The target is UDP-4-amino-4,6-dideoxy-N-acetyl-beta-L-altrosamine N-acetyltransferase from Alteromonadaceae.

Target sequence: MFEFKLMTADDLPQVLKWRTSKVVTQFMFTDIEADLHAQQQWFKRTKQDTSCCYWLIYYQEKAIGVLSINDIDVNHQSCSWGFYIGDENVRNLGGLIPPYFYNFVFSQTIIETITAEVMEHNQQVKKLHKLHGYQFIETLSQHVCKVEHYFDVDVFKLTKTAWLTKKRFAKFEASFERDVKLNVVLNTEIEKST

Starting nanobody, numbered sequentially along the chain: EVQLQASGGGLVQAGGSLRLSCAASRSSSFFFNAGWYRQAPGKQRELVASITGSGSAHYPDSVKGRFAISRDNAENTVYLQMNSLKPEDTAVYYCNTYDFFDRLFWGQGTQVTVSS

Backbone model:
């Protein structure tokens, strides 16, 4: 039982605690400072930005992580996205999250293509992307530097057509809370109704 | 996809100064961490400055005291002030940034040439 509720300013202390924990940062390209003021400034910018949106992932009425849609491009009908599970007691639920997001995006928005970037050594995510129908596009050699080591990053794309052939995931449906701004950007299907 | 535009390069005499800027092509981008890198012909790309979301900066010894990174989060822009330039600073300069989920964006390079 998952729900995706819009991130609010009151969530930021918890979000910062997750984002700076080793549970989360071990799979990230960068670490960030534990600075609530900087995160509050970031959040204000995101609220004004129509190309992104941030949700808290709720499982059984408990917040367990963060999910976002990014780089919304209405002309190309494309976006990127990401998520993490901050609650280490339910980290094993991470594999269940993507189908809920893909069903939301491809069934309730104008988006036709999702792009994802994966650090080269993250074999578990690559396996899930293959299962979900992502197509490998390219490798970006030595794309990031972490702890003075350079890493390759693999780029994947998932199309609406490829996703909809995966009938076993059709029942992964959950509510994604949306504000007026996000509805305008993502929901042109209302204007196509006759 | 967010693209970064690096600018402000050019030809300058040794001892001179240049200010590079790097602006995101979309307002959706935000900078937790950002950096400037350079690559001379035949060499690997190397970090020359980095800055955190709170404004803390870091420099390698080769440029420390001569280069200064700064950011303007309202304009989604990162700057590199380069002073006391040397011929060995000649390179293509690239900027990068990361978003909240550590998604990485690179700018197109800007050429800096320092004549003796």
């Amino acid at each position: 039982m998952f729900e995706f509720k819009l991130m609010t300013a009151d969530d930021l202390p918890q979000v910062l605690k997750w984002r700076t924990s080793k549970v989360v940062t071990q799979f990230m390209f960068t670490d960030i400072e534990a600075d609530l003021h900087a995160q509050q400034q970031w959040f204000k910018r995101t609220k004004q930005d129509t190309s992104c949106c941030y949700w808290l992932i709720y499982y059984q009425e408990k917040a367990i992580g963060v999910l976002s849609i990014n780089d919304i491009d209405v002309n190309h009908q494309s976006c990127s996205w990401g998520f993490y599970i901050g609650d280490e007691n339910v980290r094993n639920l991470g594999g269940l999250i993507p189908p809920y997001f893909y069903n939301f995006v491809f069934s309730q928005t104008i988006i036709e293509t999702i792009t994802a970037e994966v650090m080269e050594h993250n074999q578990q995510v690559k396996k899930l992307h293959k299962l979900h129908g992502y197509q490998f596009i390219e490798t970006l050699s030595q794309h990031v530097c972490k702890v003075e080591h350079y890493f390759d990053v693999d780029v994947f794309k998932l199309t609406k057509t490829a996703w909809l052939t995966k009938k076993r995931f059709a029942k992964f449906e959950a509510s994604f809370e949306r504000d007026v701004k996000l509805n305008v950007v993502l929901n042109t299907e209302i204007e196509k109704s006759t | 996809e967010v693209q970064l535009q690096a600018s402000g390069g050019g030809l300058v005499q040794a001892g001179g100064s240049l200010r590079l800027s790097c602006a995101a092509s979309r307002s959706s981008s935000f900078f937790f961490n950002a950096g400037w890198y350079r690559q001379a012909p035949g060499k690997q790309r190397e970090l020359v400055a980095s800055i955190t979301g709170s404004g803390s900066a870091h420099y390698p010894d080769s440029v420390k005291g001569r280069f200064a990174i700064s950011r303007d989060n309202a304009e989604n822009t990162v700057y590199l002030q380069m002073n006391s330039l040397k011929p060995e600073d000649t390179a293509v300069y690239y900027c990068n940034t990361y978003d909240f989920f550590d998604r990485l964006f690179w700018g197109q390079g800007t050429q800096v040439t320092v004549s003796s």

Every structure and binding outcome here is computed, and none has been measured.

## F101S in CDR3

The F101S swap brings a predicted gain in binding. With phenylalanine here, the starting nanobody has no reliable placement on the target. With serine it finds one, and S101 rests against the target's W42 and Y54 while hydrogen bonding to Y54. A small polar side chain probably fits beside these rings better than another bulky aromatic. This variant becomes the parent sequence.

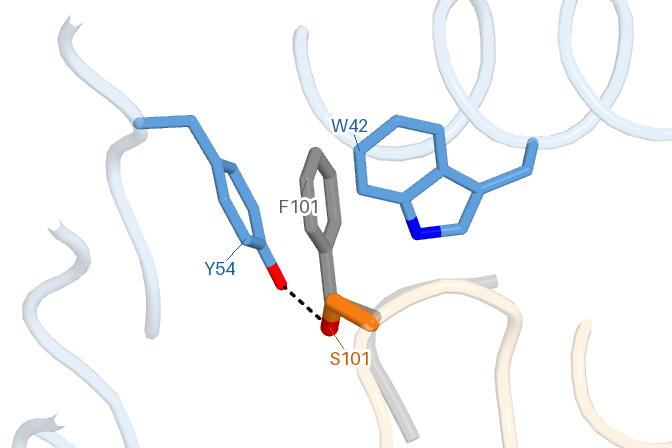
F101S beside target W42 and Y54, with the old binder laid onto the new pose, the old side chain in gray, the new one in orange and target residues in blue. Only one of the repeated predictions is pictured each time, with dashes for its possible hydrogen bonds; the description keeps to bonds found in a majority of the models.

## F100D in CDR3

Within the binder, F100D sharply decreases predicted affinity. The F100 ring lies against the target's L16, I32, Q39 and W42, a largely hydrophobic patch. Aspartate is short and charged, so it likely leaves that surface uncovered and is costly to bury. The variant cannot be docked with confidence, and F100 stays.

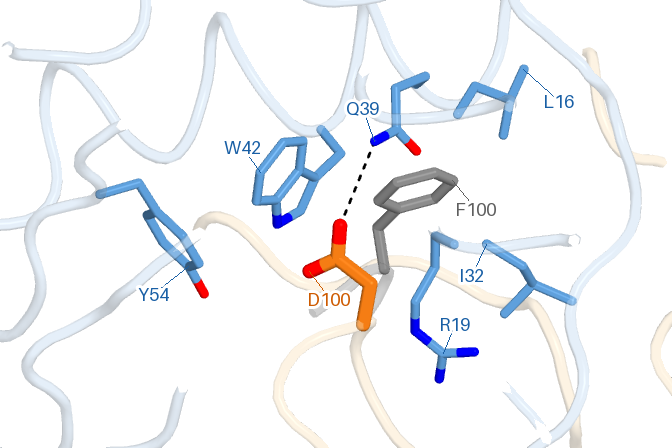
F100D among target L16, I32, Q39 and W42.

## S28L in CDR1

The S28L variant is predicted to bind more weakly than the parent sequence. The binder's S28 only grazes target R45, yet leucine here leaves the whole pose uncertain. So light a contact does not explain the loss, and the serine is kept.

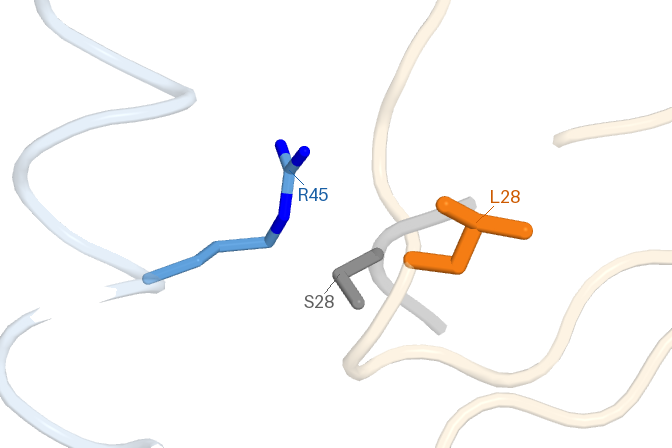
S28L near target R45.

## N33D in CDR1

With N33D, predicted binding heads steeply downward. The binder's N33 hydrogen bonds to target T30 and to the backbone of target D31. Aspartate has nearly the same shape, but it cannot donate a hydrogen bond and brings a negative charge close to acidic D31. That charge may be why no convincing complex emerges. The swap is dropped.

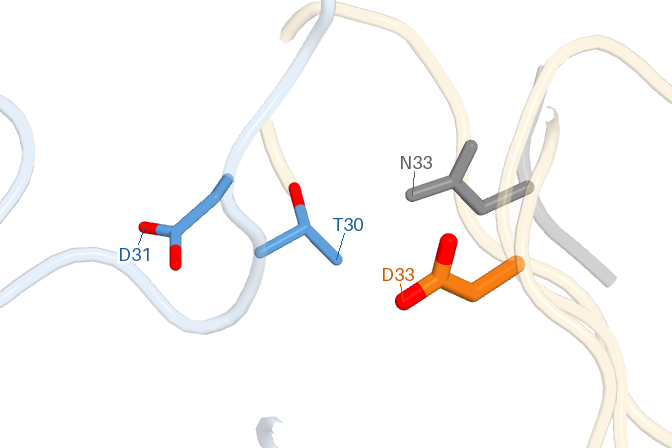
N33D next to target T30 and D31.

## F30G in CDR1

Next is F30G, which enhances predicted binding. The binder's F30 has no consistent partner on the target, whereas G30 hydrogen bonds through its backbone to target R45. Binder D99 also gains a salt bridge to R45, although binder L104 loses its packing against target H143.

Shedding an idle ring and adding flexibility may let the loop settle closer to the helix carrying R45. The parent sequence now holds F30G/F101S.

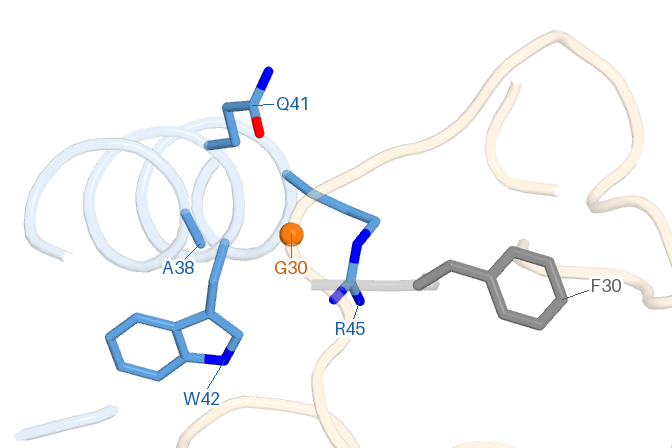
F30G near target A38, Q41, W42 and R45, with the old binder laid onto the new pose.

## S101M in CDR3

The sequence containing S101M is predicted to bind far more loosely. Serine sits against the target's W42 and Y54, and with methionine the nanobody has no dependable pose. Methionine often suits aromatic neighbors, but this site seems to have little room for a long nonpolar chain. S101 remains.

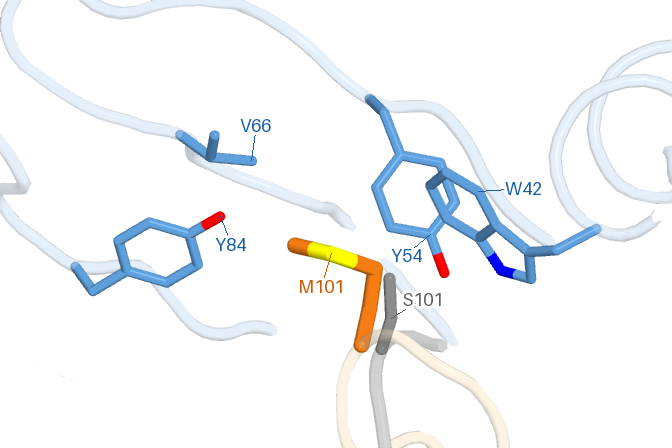
S101M among target W42, Y54, V66 and Y84.

## S101L in CDR3

S101L results in a large loss of predicted binding. Serine's fit against target W42 and Y54 again gives way to an uncertain placement, so the swap is discarded. Phenylalanine, methionine and leucine all fare worse than serine, suggesting that this position rejects hydrophobic bulk whatever its shape.

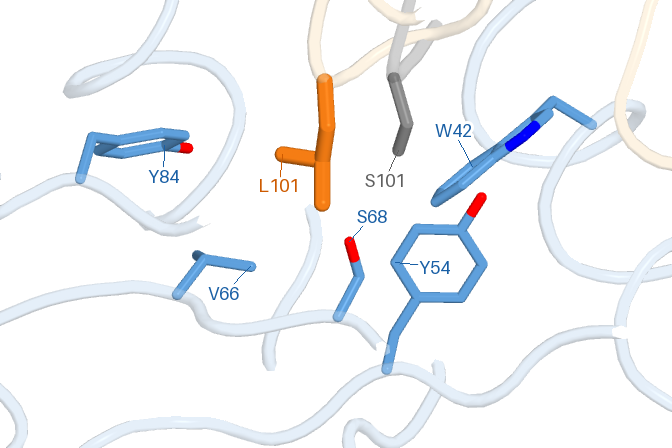
S101L among target W42, Y54, V66, S68 and Y84.

## S29L in CDR1

The S29L change lowers the binder's predicted affinity. S29 leans on target Q41 and makes a backbone hydrogen bond to target R45, while leucine keeps no lasting contact.

The effects spread. Binder F32 and N33 stop packing against target I32 and T30, respectively, and binder D99 loses its hydrogen bond to target W42. New packing of binder L104 and W106 against target H143 does not make up for this. The larger side chain appears to displace CDR1, and serine stays.

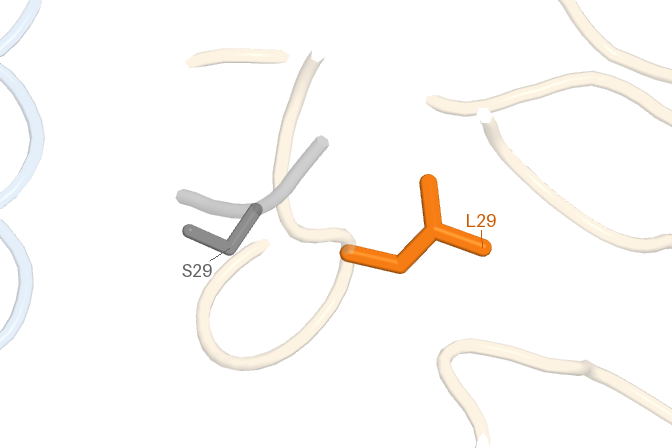
S29L with the old binder laid onto the new pose and no target residue close enough to draw.

## L104K in CDR3

The L104K variant is expected to bind more strongly than the parent sequence. Leucine only brushes target H143. Lysine hydrogen bonds to it and forms a salt bridge with target E117, so a long, positive side chain seems well matched to this polar spot.

The nanobody's framework joins in, with Y37 packing against target H143 and hydrogen bonding to its backbone, and Q44 bonding to the backbone of target T139. In exchange, binder N33 loses its bond to target D31, and binder T52 and S54 lose theirs to target E33. The parent sequence becomes F30G/F101S/L104K.

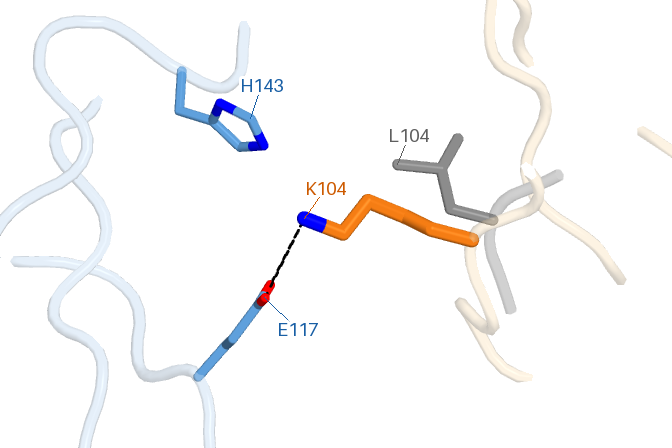
L104K beside target E117 and H143.

## D99L in CDR3

For D99L, the direction of predicted binding is sharply down. The binder's D99 both lies against target W42 and hydrogen bonds to it, while leucine makes only glancing contact. Binder S101 picks up packing with W42, but binder F31, F32 and F100 lose contact with target R45, I32 and V15, respectively. The aspartate's hydrogen bond plausibly helps hold both loops in place, and D99 is retained.

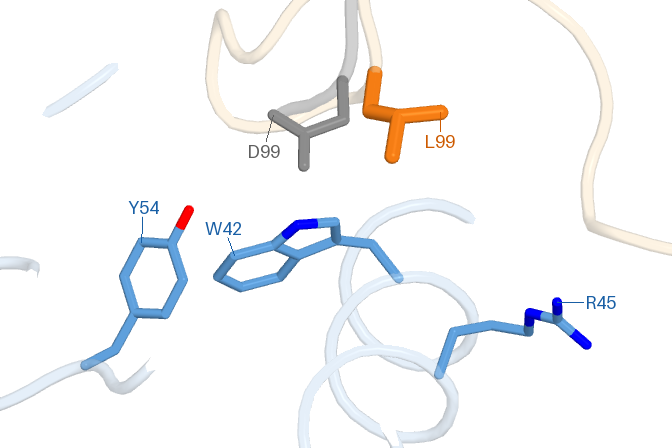
D99L near target W42, R45 and Y54.

## F32Y in CDR1

Here the swap is F32Y, and predicted binding is essentially unaffected. The binder's F32 rests on target I32 and A38, and tyrosine keeps only I32. Binder S101 gains packing with target W42 but loses its hydrogen bond to target Y54. Either ring seems adequate, and the added hydroxyl finds no partner. The parent sequence keeps phenylalanine.

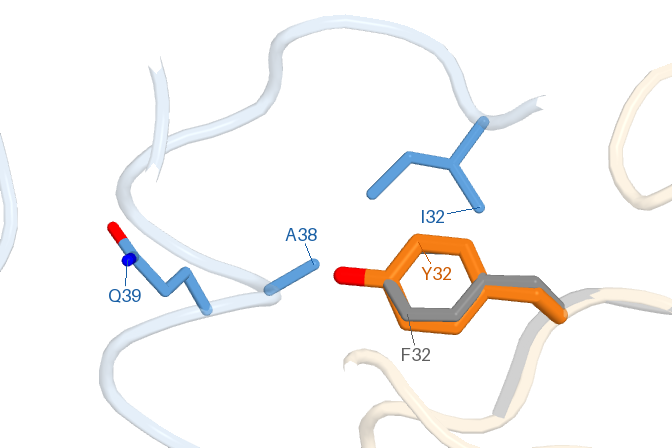
F32Y beside target I32, A38 and Q39.

## S101N in CDR3

The sequence containing S101N is modelled as binding about as tightly as the parent sequence. Serine touches and hydrogen bonds to target Y54. Asparagine nestles against target W42 and Y54 and bonds to target S68 instead.

Asparagine is not much smaller than leucine, so polarity probably matters here along with size. With no clear advantage, the swap is not carried forward.

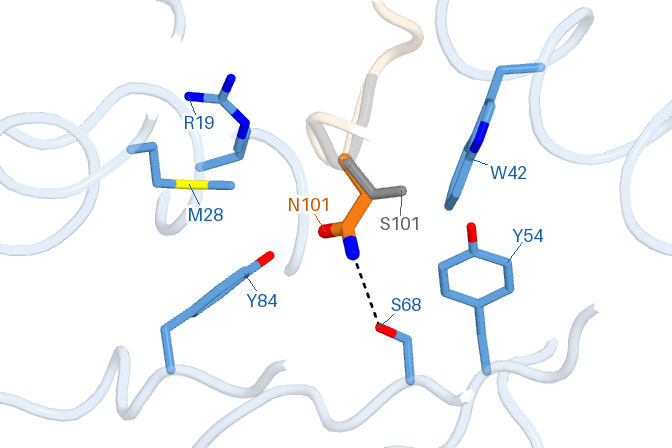
S101N among target W42, Y54, S68 and Y84.

## R26K in CDR1

R26K makes no real difference to predicted complex formation. Neither arginine nor lysine holds a persistent contact with the target. Trading one positive side chain for another at the margin of the interface likely changes little, and R26 stays.

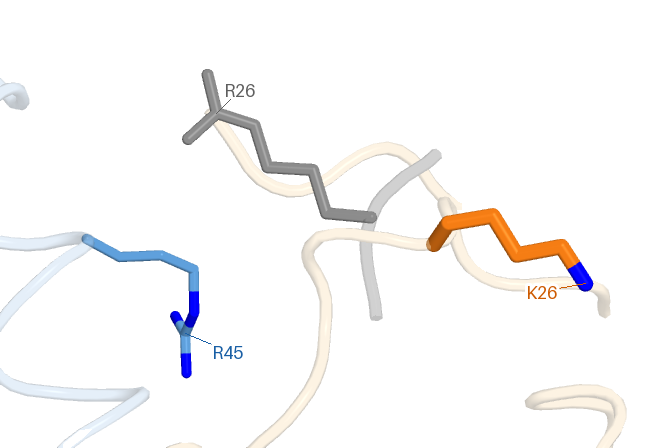
R26K shown with target R45.

## R26I in CDR1

The R26I change leaves predicted affinity about where it is. Unlike the unengaged arginine, isoleucine lies against target R45, and binder S101 adds contact with target W42. The extra packing brings no evident benefit, and the positive charge appears dispensable. The parent sequence is unchanged.

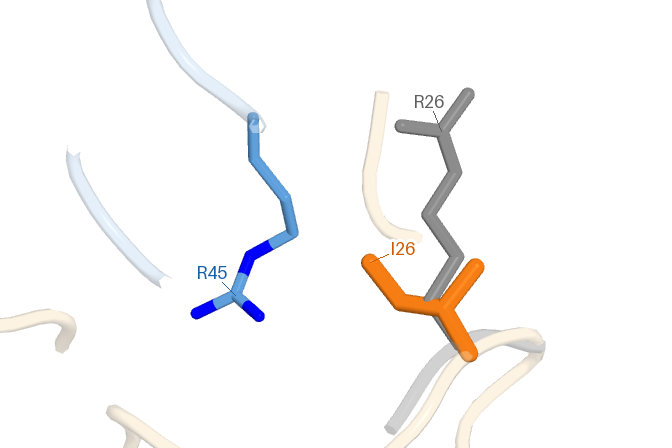
R26I next to target R45.

## F100Y in CDR3

The F100Y variant is predicted to bind about as strongly as the parent sequence. F100 contacts the target's V15, L16, R19, I32, Q39 and W42, and its backbone hydrogen bonds to R19. Tyrosine gives up V15, L16 and R19, but adds target A38 and a hydrogen bond to the backbone of target E33.

Other contacts shuffle too: binder F31 leaves target R45, while binder Q44 meets target L140. Set beside the aspartate result, this suggests that the patch needs a large ring but can accommodate it in different ways. F100 is kept.

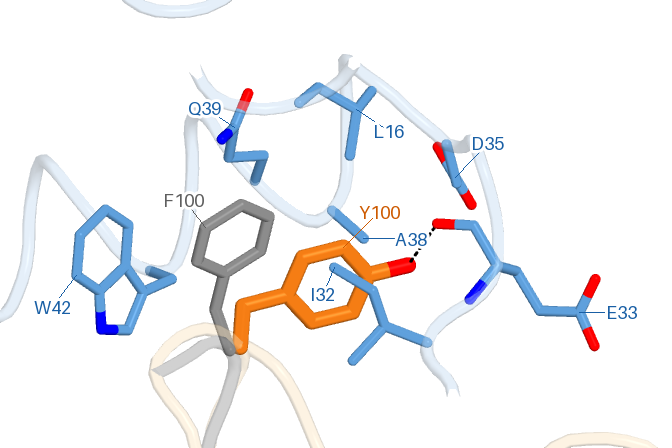
F100Y among target L16, I32, E33, A38, Q39 and W42.

## D102L in CDR3

With D102L, predicted binding falls a long way. The binder's D102 forms a salt bridge with target R19 and sits against target M28 and F29. It also hydrogen bonds to target T30 and to the backbone of target F29 and T30. Leucine's side chain can make no such polar links, which likely explains why the complex is no longer modelled with confidence. The aspartate stays.

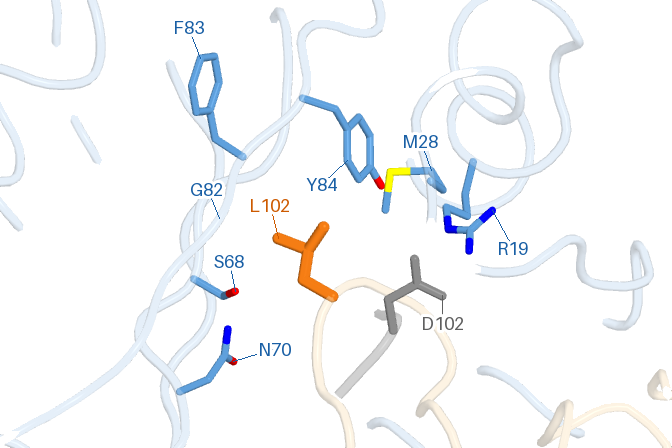
D102L near target R19, M28, N70 and Y84.

## N33K in CDR1

Turning to N33K, predicted binding is much the same. In the current parent sequence, N33 simply rests against target T30. Lysine keeps that contact and adds hydrogen bonds to the backbone of target F29 and C145, while binder Q44 and S101 gain packing with target L140 and W42, respectively.

Although aspartate was tried in an earlier parent sequence, the contrast suggests that this site accepts hydrogen bond donors and dislikes negative charge. The swap is not adopted.

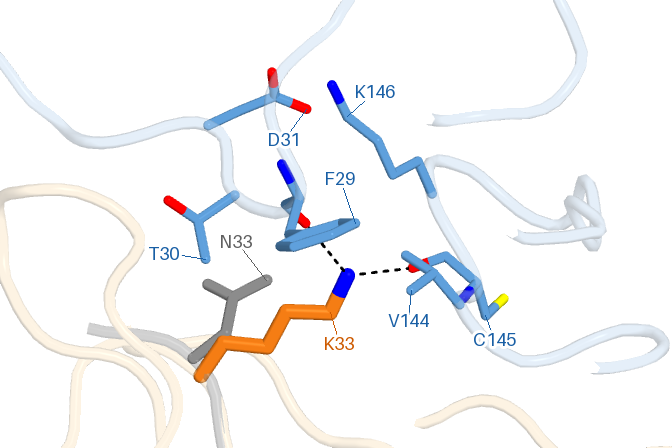
N33K among target F29, T30, D31 and C145.

## S54N in CDR2

The sequence containing S54N is expected to bind with roughly unchanged tightness. The binder's S54 just skims target E33, and the longer asparagine hydrogen bonds to it. Meanwhile, binder S101 loses its bond to target Y54. The two changes may cancel, and serine remains.

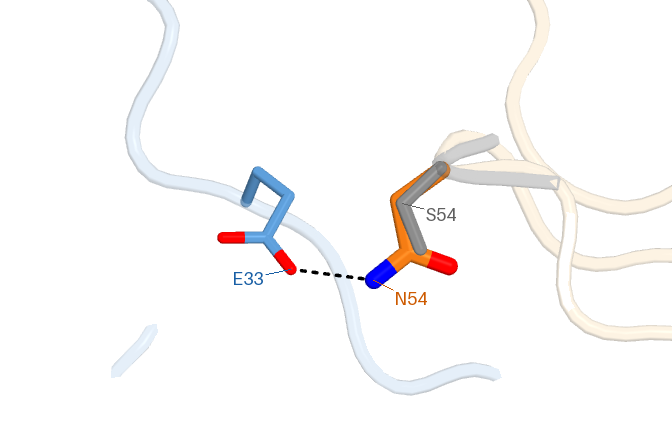
S54N beside target E33.

## What the target wants

The best design carries F30G/F101S/L104K. It has a confidently modelled interface and is predicted to bind far better than the starting nanobody.

Final sequence: EVQLQASGGGLVQAGGSLRLSCAASRSSSGFFNAGWYRQAPGKQRELVASITGSGSAHYPDSVKGRFAISRDNAENTVYLQMNSLKPEDTAVYYCNTYDFSDRKFWGQGTQVTVSS

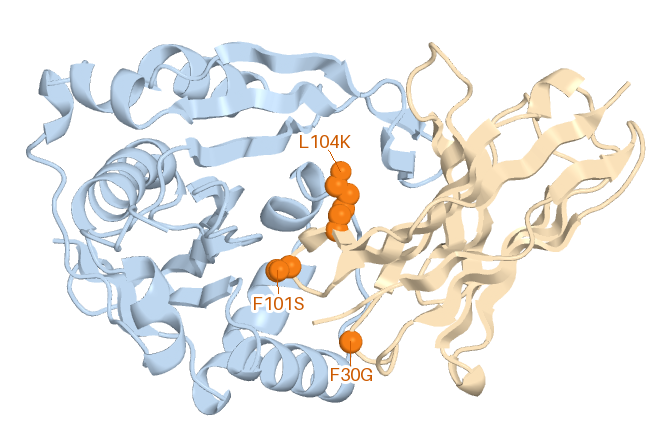
The final complex, with the target in pale blue, the binder in pale orange and the side chains that differ from the start as orange spheres.

The predictions favor a CDR3 with distinct chemistry at each position. Binder position 100 wants an aromatic ring for the patch around target I32 and W42. Aspartates suit 99, which bonds to target W42, and 102, which pairs with target R19 and grips the loop around target T30. Position 101 prefers serine or asparagine beside target Y54, and 104 favors lysine for target E117 and H143. Binder R103 also forms salt bridges with target D49 and D71, though it is never varied.

In CDR1, the models favor small residues at 28 to 30, an aromatic at 32 against target I32, and asparagine or lysine at 33 by target T30. Framework residues Y37, Q44 and L47 extend the interface along the target's stretch from T139 to Y150, but their importance is untested. Binder positions 26 and 54 tolerate the swaps tried.

The predictions argue against hydrophobic bulk at binder position 101, leucine at 28, 29, 99 or 102, and aspartate at 33 or 100.